# Side-chain preferences of a nanobody against an Algoriphagus methyltransferase domain-containing protein

A phenylalanine on a β-strand is the landmark of the site considered here, its ring available for packing beside a largely polar helical surface. It belongs to the target, a methyltransferase domain-containing protein from Algoriphagus, and the binder is a nanobody. Every structure, contact and outcome described here is computed rather than measured.

Target sequence: MKDPRYHWEEVYQTKDSTKVGWFQSKPEKSLSCIHKIDLPKDVRIIDVGGGDSLLVDHLLDEGYKGLHVLDISNGALKNAQNRLASKSSQVFWHAQDILQGLDPSLKFDLWHDRAAFHFFTEEKDQIRYREIVSASLNKGGFFIIGTFSPKGPNTCSGLPICQYSIAALSHFFSKSFRLFEGFNYDHITPSGSIQNYSMAILRRR

Starting nanobody: QVQLVESGGGLVQPGRSLRLSCAASGYSSSLQTMAWYRQAPGKQRELVASIYFDDKTNYADSVKGRFTISRDNGKNTVYLQMNSLKPEDTAVYYCNVQAINYWGQGTQVTVSS

In the starting model, that landmark, target Phe92, is surrounded by binder Tyr27 and Gln32 from the first binding loop, CDR1, and Val97, Ala99 and Ile100 from CDR3. Binder Leu31 lies against target Trp93 and Ala95, binder Phe53 in CDR2 rests on the helical surface, and the nanobody's amino terminus reaches target Asp103. Each variant is made from the running best, initially this design, and compared with it.

## 1. G26M+F53L+V97I

G26M+F53L+V97I ranks far lower than the starting design. Binder Gly26 has no steady contact, but Val97 touches target Phe92, and binder Phe53 lies across target Gln81, Asn82 and Ser88, with a backbone hydrogen bond to Lys78. The variant cannot be placed reliably on the target. Losing the flat ring at position 53 is a plausible cause, although the three substitutions are not separated.

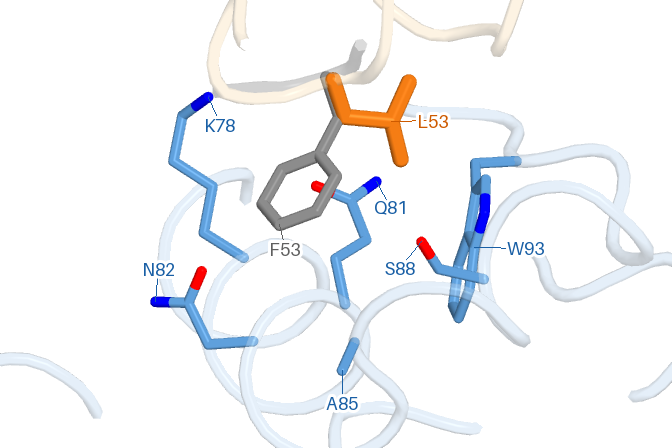
F53L, with the old side chain in gray, the new one in orange, and target residues including Lys78, Gln81, Asn82 and Ser88 in blue. Throughout, dashed lines are the polar contacts of just the one model drawn; a bond that most other predictions lack is treated as absent in the text.

## 2. L31D+F53Y

L31D+F53Y is predicted to weaken binding greatly, and no dependable complex emerges. Aspartate brings a charge to where binder Leu31 meets nonpolar target Trp93 and Ala95, while tyrosine adds a hydroxyl to the ring facing the helical surface. Burying either polar group without a partner could be costly.

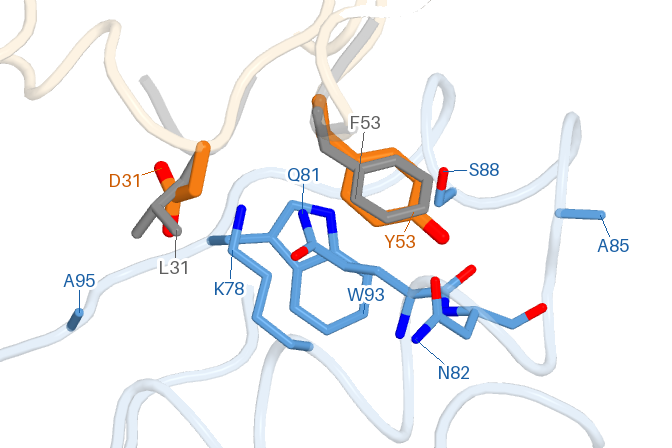
L31D+F53Y overlaid on the earlier pose, with target Lys78, Gln81, Ser88, Trp93 and Ala95.

## 3. T33V+A99S

The pair T33V+A99S is computed to be highly unfavorable. Binder Thr33 rests against target Ser89. Binder Ala99 forms a main-chain hydrogen bond with that serine and fits against target Gln90, Val91 and Phe92. The substitutions change size little but leave the binding mode unresolved, suggesting that polarity matters at one or both positions.

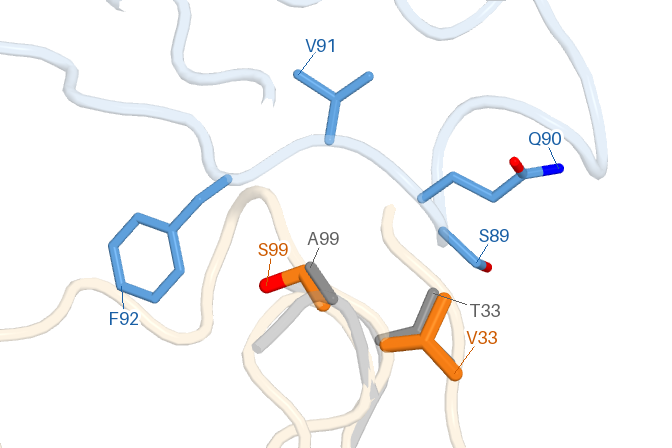
T33V+A99S overlaid on the earlier pose, beside target Ser89, Gln90, Val91 and Phe92.

## 4. G26L+S30G+L31F

G26L+S30G+L31F ranks higher and becomes the running best. Binder Phe31 keeps the leucine's packing against target Trp93 and Ala95 and its backbone hydrogen bond to Gln81, while also reaching Asn74, Leu77 and Lys78. The larger ring appears to bridge strand and helix. Binder Leu26 and Gly30 make no steady contacts, so Phe31 is the likeliest contributor, though a change in loop shape may share the credit.

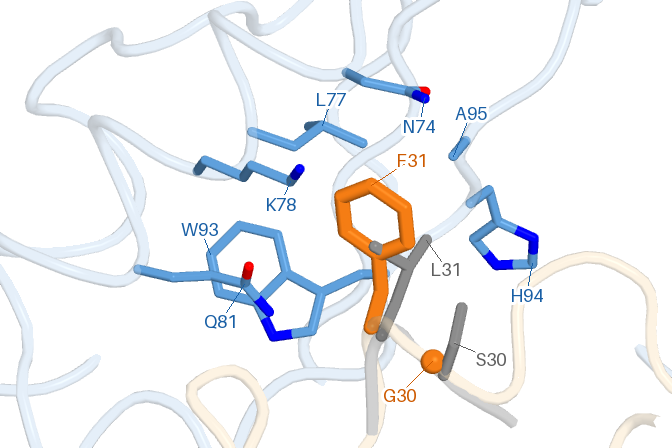
S30G+L31F with target Asn74, Leu77, Lys78, Gln81, Trp93 and Ala95.

## 5. S28G+F53I

S28G+F53I is predicted to be severely damaging. Binder Ser28 only grazes target Ala95, whereas binder Phe53 covers target Gln81, Asn82 and Ser88. The variant has no trustworthy pose to inspect, but β-branched isoleucine may be a poor substitute for a flat ring, and glycine may loosen CDR1.

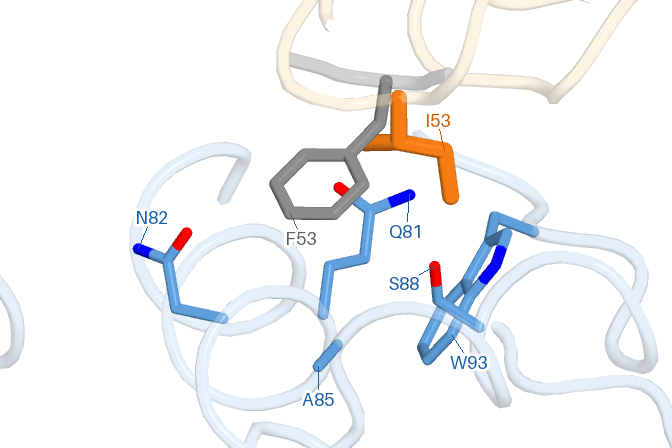
F53I superimposed on the earlier pose, with target Gln81, Asn82, Ala85 and Ser88.

## 6. Y27G+F53W

With Y27G+F53W, the design ranks far lower and its placement becomes uncertain. In the running best, binder Tyr27 merely brushes target Gln96, yet glycine there could make the loop more mobile. Tryptophan keeps position 53 aromatic, but its double ring may be too large for the space phenylalanine occupies.

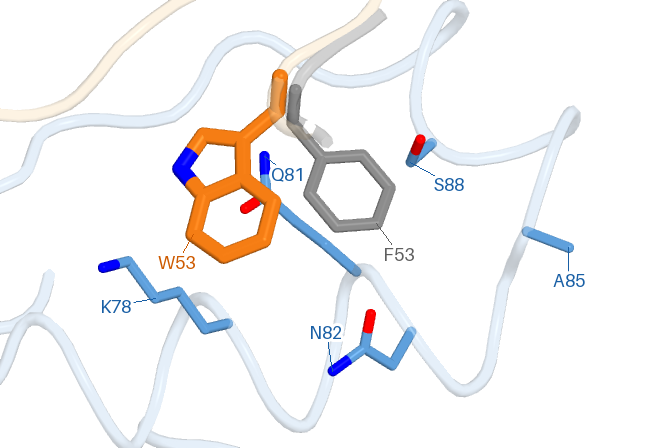
F53W overlaid on the earlier pose, near target Lys78, Gln81, Asn82 and Ser88.

## 7. S28G+F31S+Q32S

A large loss of binding is predicted for S28G+F31S+Q32S. It removes the bridging ring of binder Phe31 and shortens Gln32, which lies against target Phe92 and hydrogen-bonds to the backbone of Trp93. Serine is probably too short for either role, and the model finds no convincing arrangement of the two proteins.

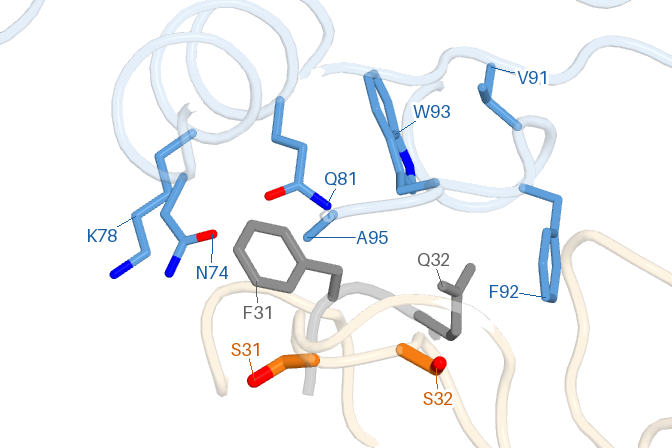
F31S+Q32S superimposed on the earlier pose, with target Asn74, Lys78, Phe92 and Trp93.

## 8. F31S+Y52P

F31S+Y52P is computed to be unfavorable. Binder Ser31 retains the backbone hydrogen bond to target Gln81 but gives up the packing against Asn74, Leu77, Lys78, Trp93 and Ala95. In CDR2, proline only skims target Ser89, against which the tyrosine rests. The backbone bond alone seems insufficient at position 31, although proline may add a penalty of its own.

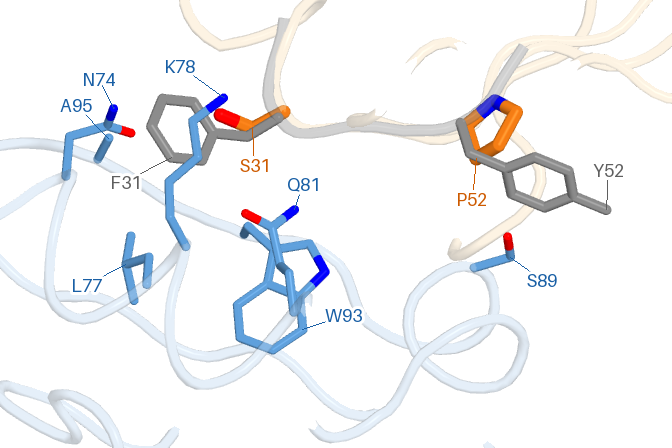
F31S+Y52P with target Asn74, Leu77, Lys78, Gln81, Ser89 and Trp93.

## 9. Y27L+Q98N

Y27L+Q98N ranks far below the running best and yields no reliable complex. Binder Tyr27 and Gln98 make only glancing contact, with target Gln96 and Ser89 respectively, so the contacts do not explain a loss of this size.

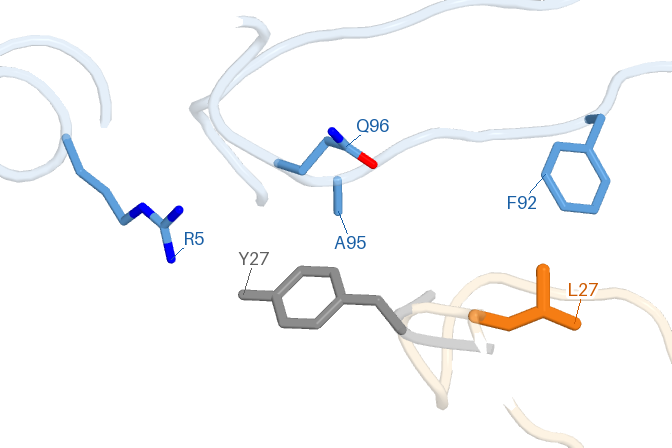
Y27L overlaid on the earlier pose, with target Arg5, Phe92, Ala95 and Gln96.

## 10. Y27F+Y52F

Y27F+Y52F is predicted to strengthen binding, and both substitutions are carried forward. Each removes a hydroxyl and preserves a ring. Binder Phe27 now settles against target Phe92, while binder Phe52 eases away from target Ser89 and binder Gln1 loses its backbone hydrogen bond to target Asp103. The pairing of nonpolar rings plausibly outweighs these losses, but neither substitution is tested alone.

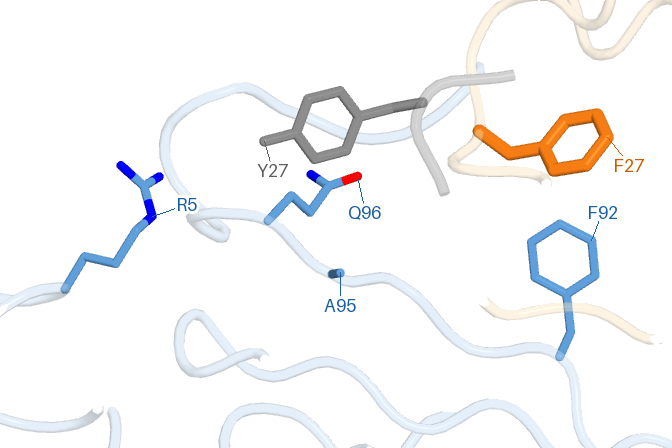
Y27F with target Arg5, Phe92, Ala95 and Gln96.

## 11. F27Y+T33V

F27Y+T33V is computed to be strongly unfavorable. The restored tyrosine only brushes target Phe92, Gln96 and Asp103. Binder Val33 still touches target Ser89 but lacks the hydroxyl for the hydrogen bond that threonine makes in the running best, and binder Phe53 loses its packing against target Ser88.

New contacts appear, from binder Leu26 to target Phe92, binder Ser28 to the backbone of target Ala95, and binder Phe52 to target Ser86, but they do not compensate. Both variants containing T33V fare badly, which suggests a role for the threonine hydroxyl without isolating it.

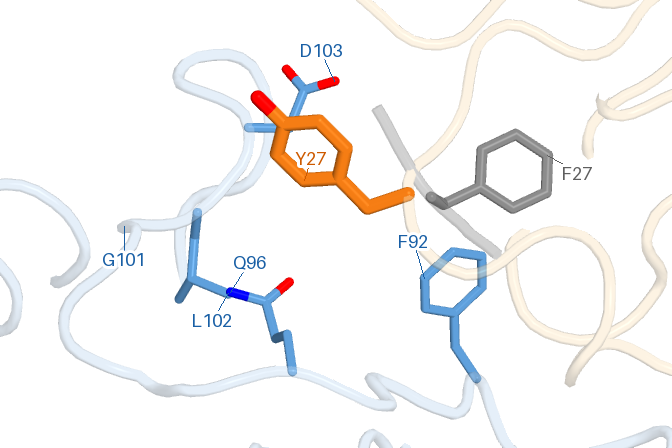
F27Y beside target Phe92, Gln96 and Asp103.

## 12. F53H+Y102N

F53H+Y102N is predicted to be very damaging, leaving no well-defined pose. Histidine offers a smaller, more polar ring where binder Phe53 covers target Gln81, Asn82 and Ser88, and may pack less well there. Binder Tyr102, in CDR3, has no steady target contact, so any effect of replacing it is probably indirect.

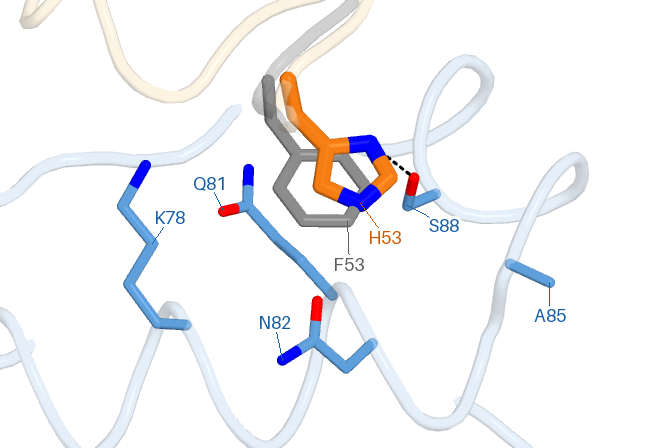
F53H with target Lys78, Gln81, Asn82, Ala85 and Ser88.

## 13. F31Y+F53L

The combination F31Y+F53L ranks much lower, and its orientation on the target is unresolved. Both binder rings facing the helical surface change. Position 31 gains a hydroxyl that may fit poorly near target Asn74, Leu77 and Lys78, while position 53 loses its aromatic face, as in variant 1. Either could be responsible.

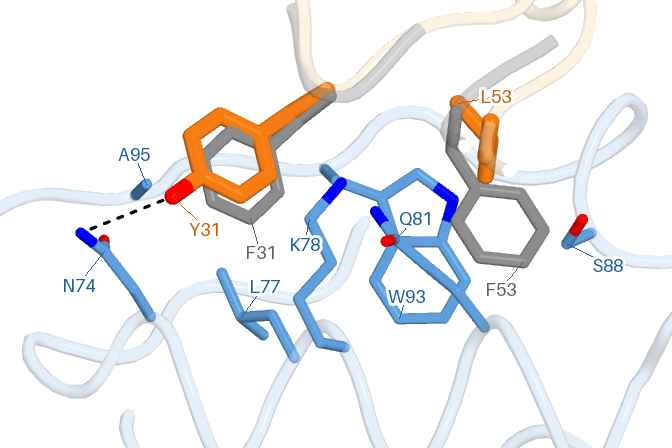
F31Y+F53L with target Asn74, Leu77, Lys78, Gln81 and Ser88.

## 14. F27L+T33Q

Binding is predicted to weaken sharply with F27L+T33Q. Leucine removes the binder ring that meets target Phe92, and glutamine replaces the compact threonine bonded to target Ser89. No credible complex is obtained, so it remains an inference that glutamine, though able to hydrogen-bond, is too long for this position.

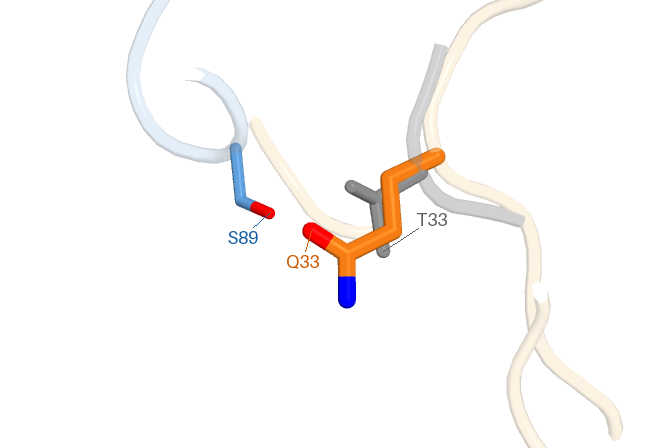
T33Q superimposed on the earlier pose, beside target Ser89.

## 15. S28R+S29V

S28R+S29V is predicted to be advantageous and becomes the running best. Binder Arg28 grazes target Ala95 just as serine does, and position 29 has no steady contact before or after. Their own contacts therefore do not explain the gain. Nearby, binder Leu26 now lies against target Asp103, which may reflect a better-seated CDR1.

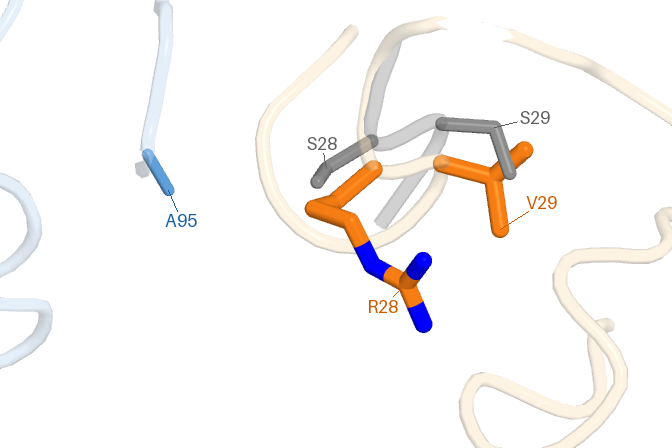
S28R+S29V near target Ala95.

## 16. Q32L+I100M

Q32L+I100M is computed to be very unfavorable, with no secure placement of the nanobody. Binder Gln32 lies against target Phe92 and Trp93 and hydrogen-bonds to the latter's backbone, which a leucine side chain cannot do. Methionine is also longer and more flexible than binder Ile100, another neighbor of target Phe92. Hydrophobic character alone seems insufficient around this ring.

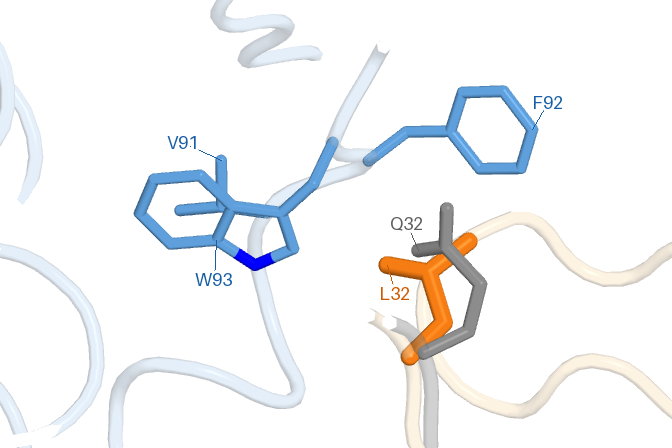
Q32L overlaid on the earlier pose, with target Val91, Phe92 and Trp93.

## 17. F31W+T33L

F31W+T33L ranks far lower than the running best. Binder Trp31 keeps the phenylalanine's contacts and adds packing against target Gln81 and Trp93, while binder Phe52 gains target Ala85 and Ser89. However, binder Leu33 touches target Ser89 without hydrogen-bonding to it, and binder Phe53 slips off target Ser88. The same losses occur in variant 11, suggesting that extra packing does not make up for them, though tryptophan's bulk may also be costly.

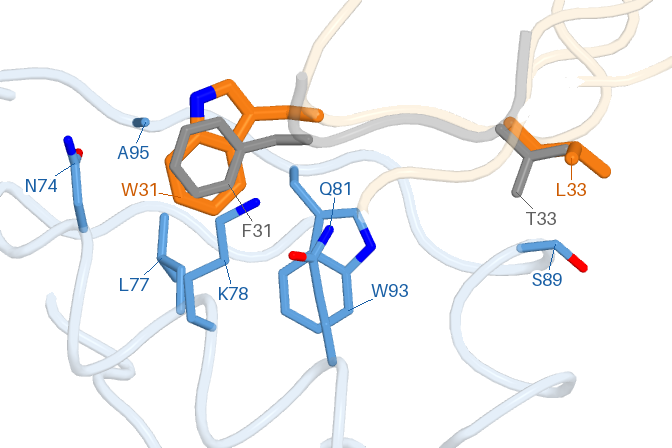
F31W+T33L with target Asn74, Leu77, Lys78, Gln81, Ser89 and Trp93.

## 18. F52H+I100V

F52H+I100V is predicted to weaken binding. Binder His52 forms hydrogen bonds to target Ser88 and Ser89, where phenylalanine makes little contact. Binder Val100 still meets target Phe92, and binder Ala99 gains packing against target Gln90. These contacts do not account for the decline. The new bonds may fail to repay the cost of displacing water, or the shorter valine may cover the ring less fully.

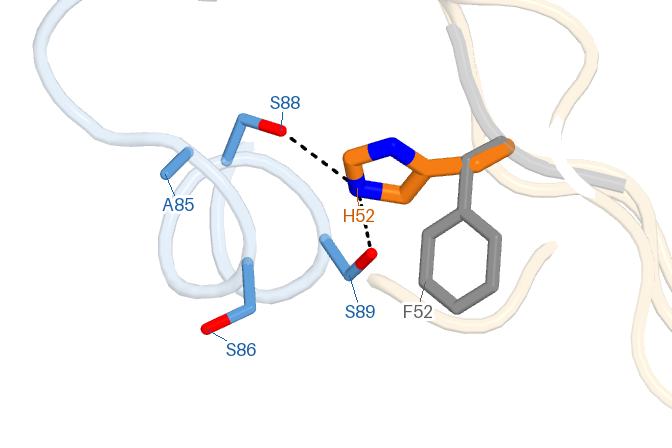
F52H beside target Ala85, Ser86, Ser88 and Ser89.

## The final design

The best design overall is variant 15, which ranks far higher than the start. It carries G26L+Y27F+S28R+S29V+S30G+L31F+Y52F, accumulated from variants 4, 10 and 15, and its interface is predicted with confidence.

Final nanobody: QVQLVESGGGLVQPGRSLRLSCAASLFRVGFQTMAWYRQAPGKQRELVASIFFDDKTNYADSVKGRFTISRDNGKNTVYLQMNSLKPEDTAVYYCNVQAINYWGQGTQVTVSS

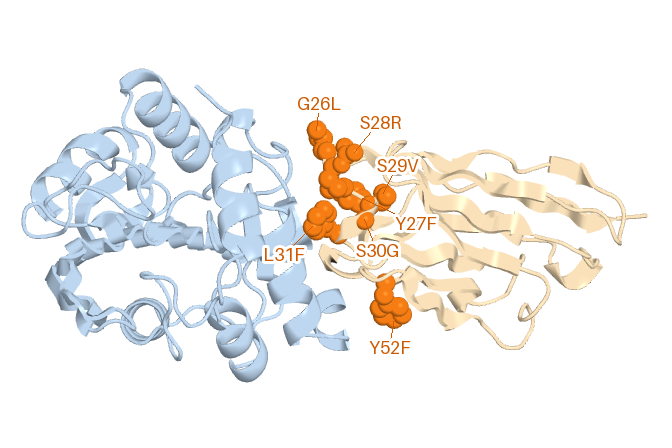
The whole final complex, with the target in pale blue, the binder in pale orange, and side chains that differ from the start as orange spheres.

## What the target asks of a binder

The predictions favor a close-fitting collar around target Phe92, made of binder Phe27, Gln32, Val97, Ala99 and Ile100. On the helical side they favor phenylalanine at binder position 31, spanning target Asn74, Leu77, Lys78 and Ala95, and at position 53, covering target Gln81, Asn82 and Ser88. Polar side chains are preferred where they have a well-placed partner: binder Gln32 with the backbone of target Trp93, and binder Thr33 with target Ser89. Binder positions 26 and 28 to 30 accept changes and may act mainly through loop shape.

The predictions disfavor variants that put a small, charged, hydroxyl-bearing or bulkier side chain at binder position 31, replace Phe53 even with another aromatic residue, or exchange Gln32 or Thr33. Because the substitutions come in groups, each preference is an inference. Together they point to phenylalanine-sized rings and preserved hydrogen bonds as better guides to predicted binding than added contacts alone.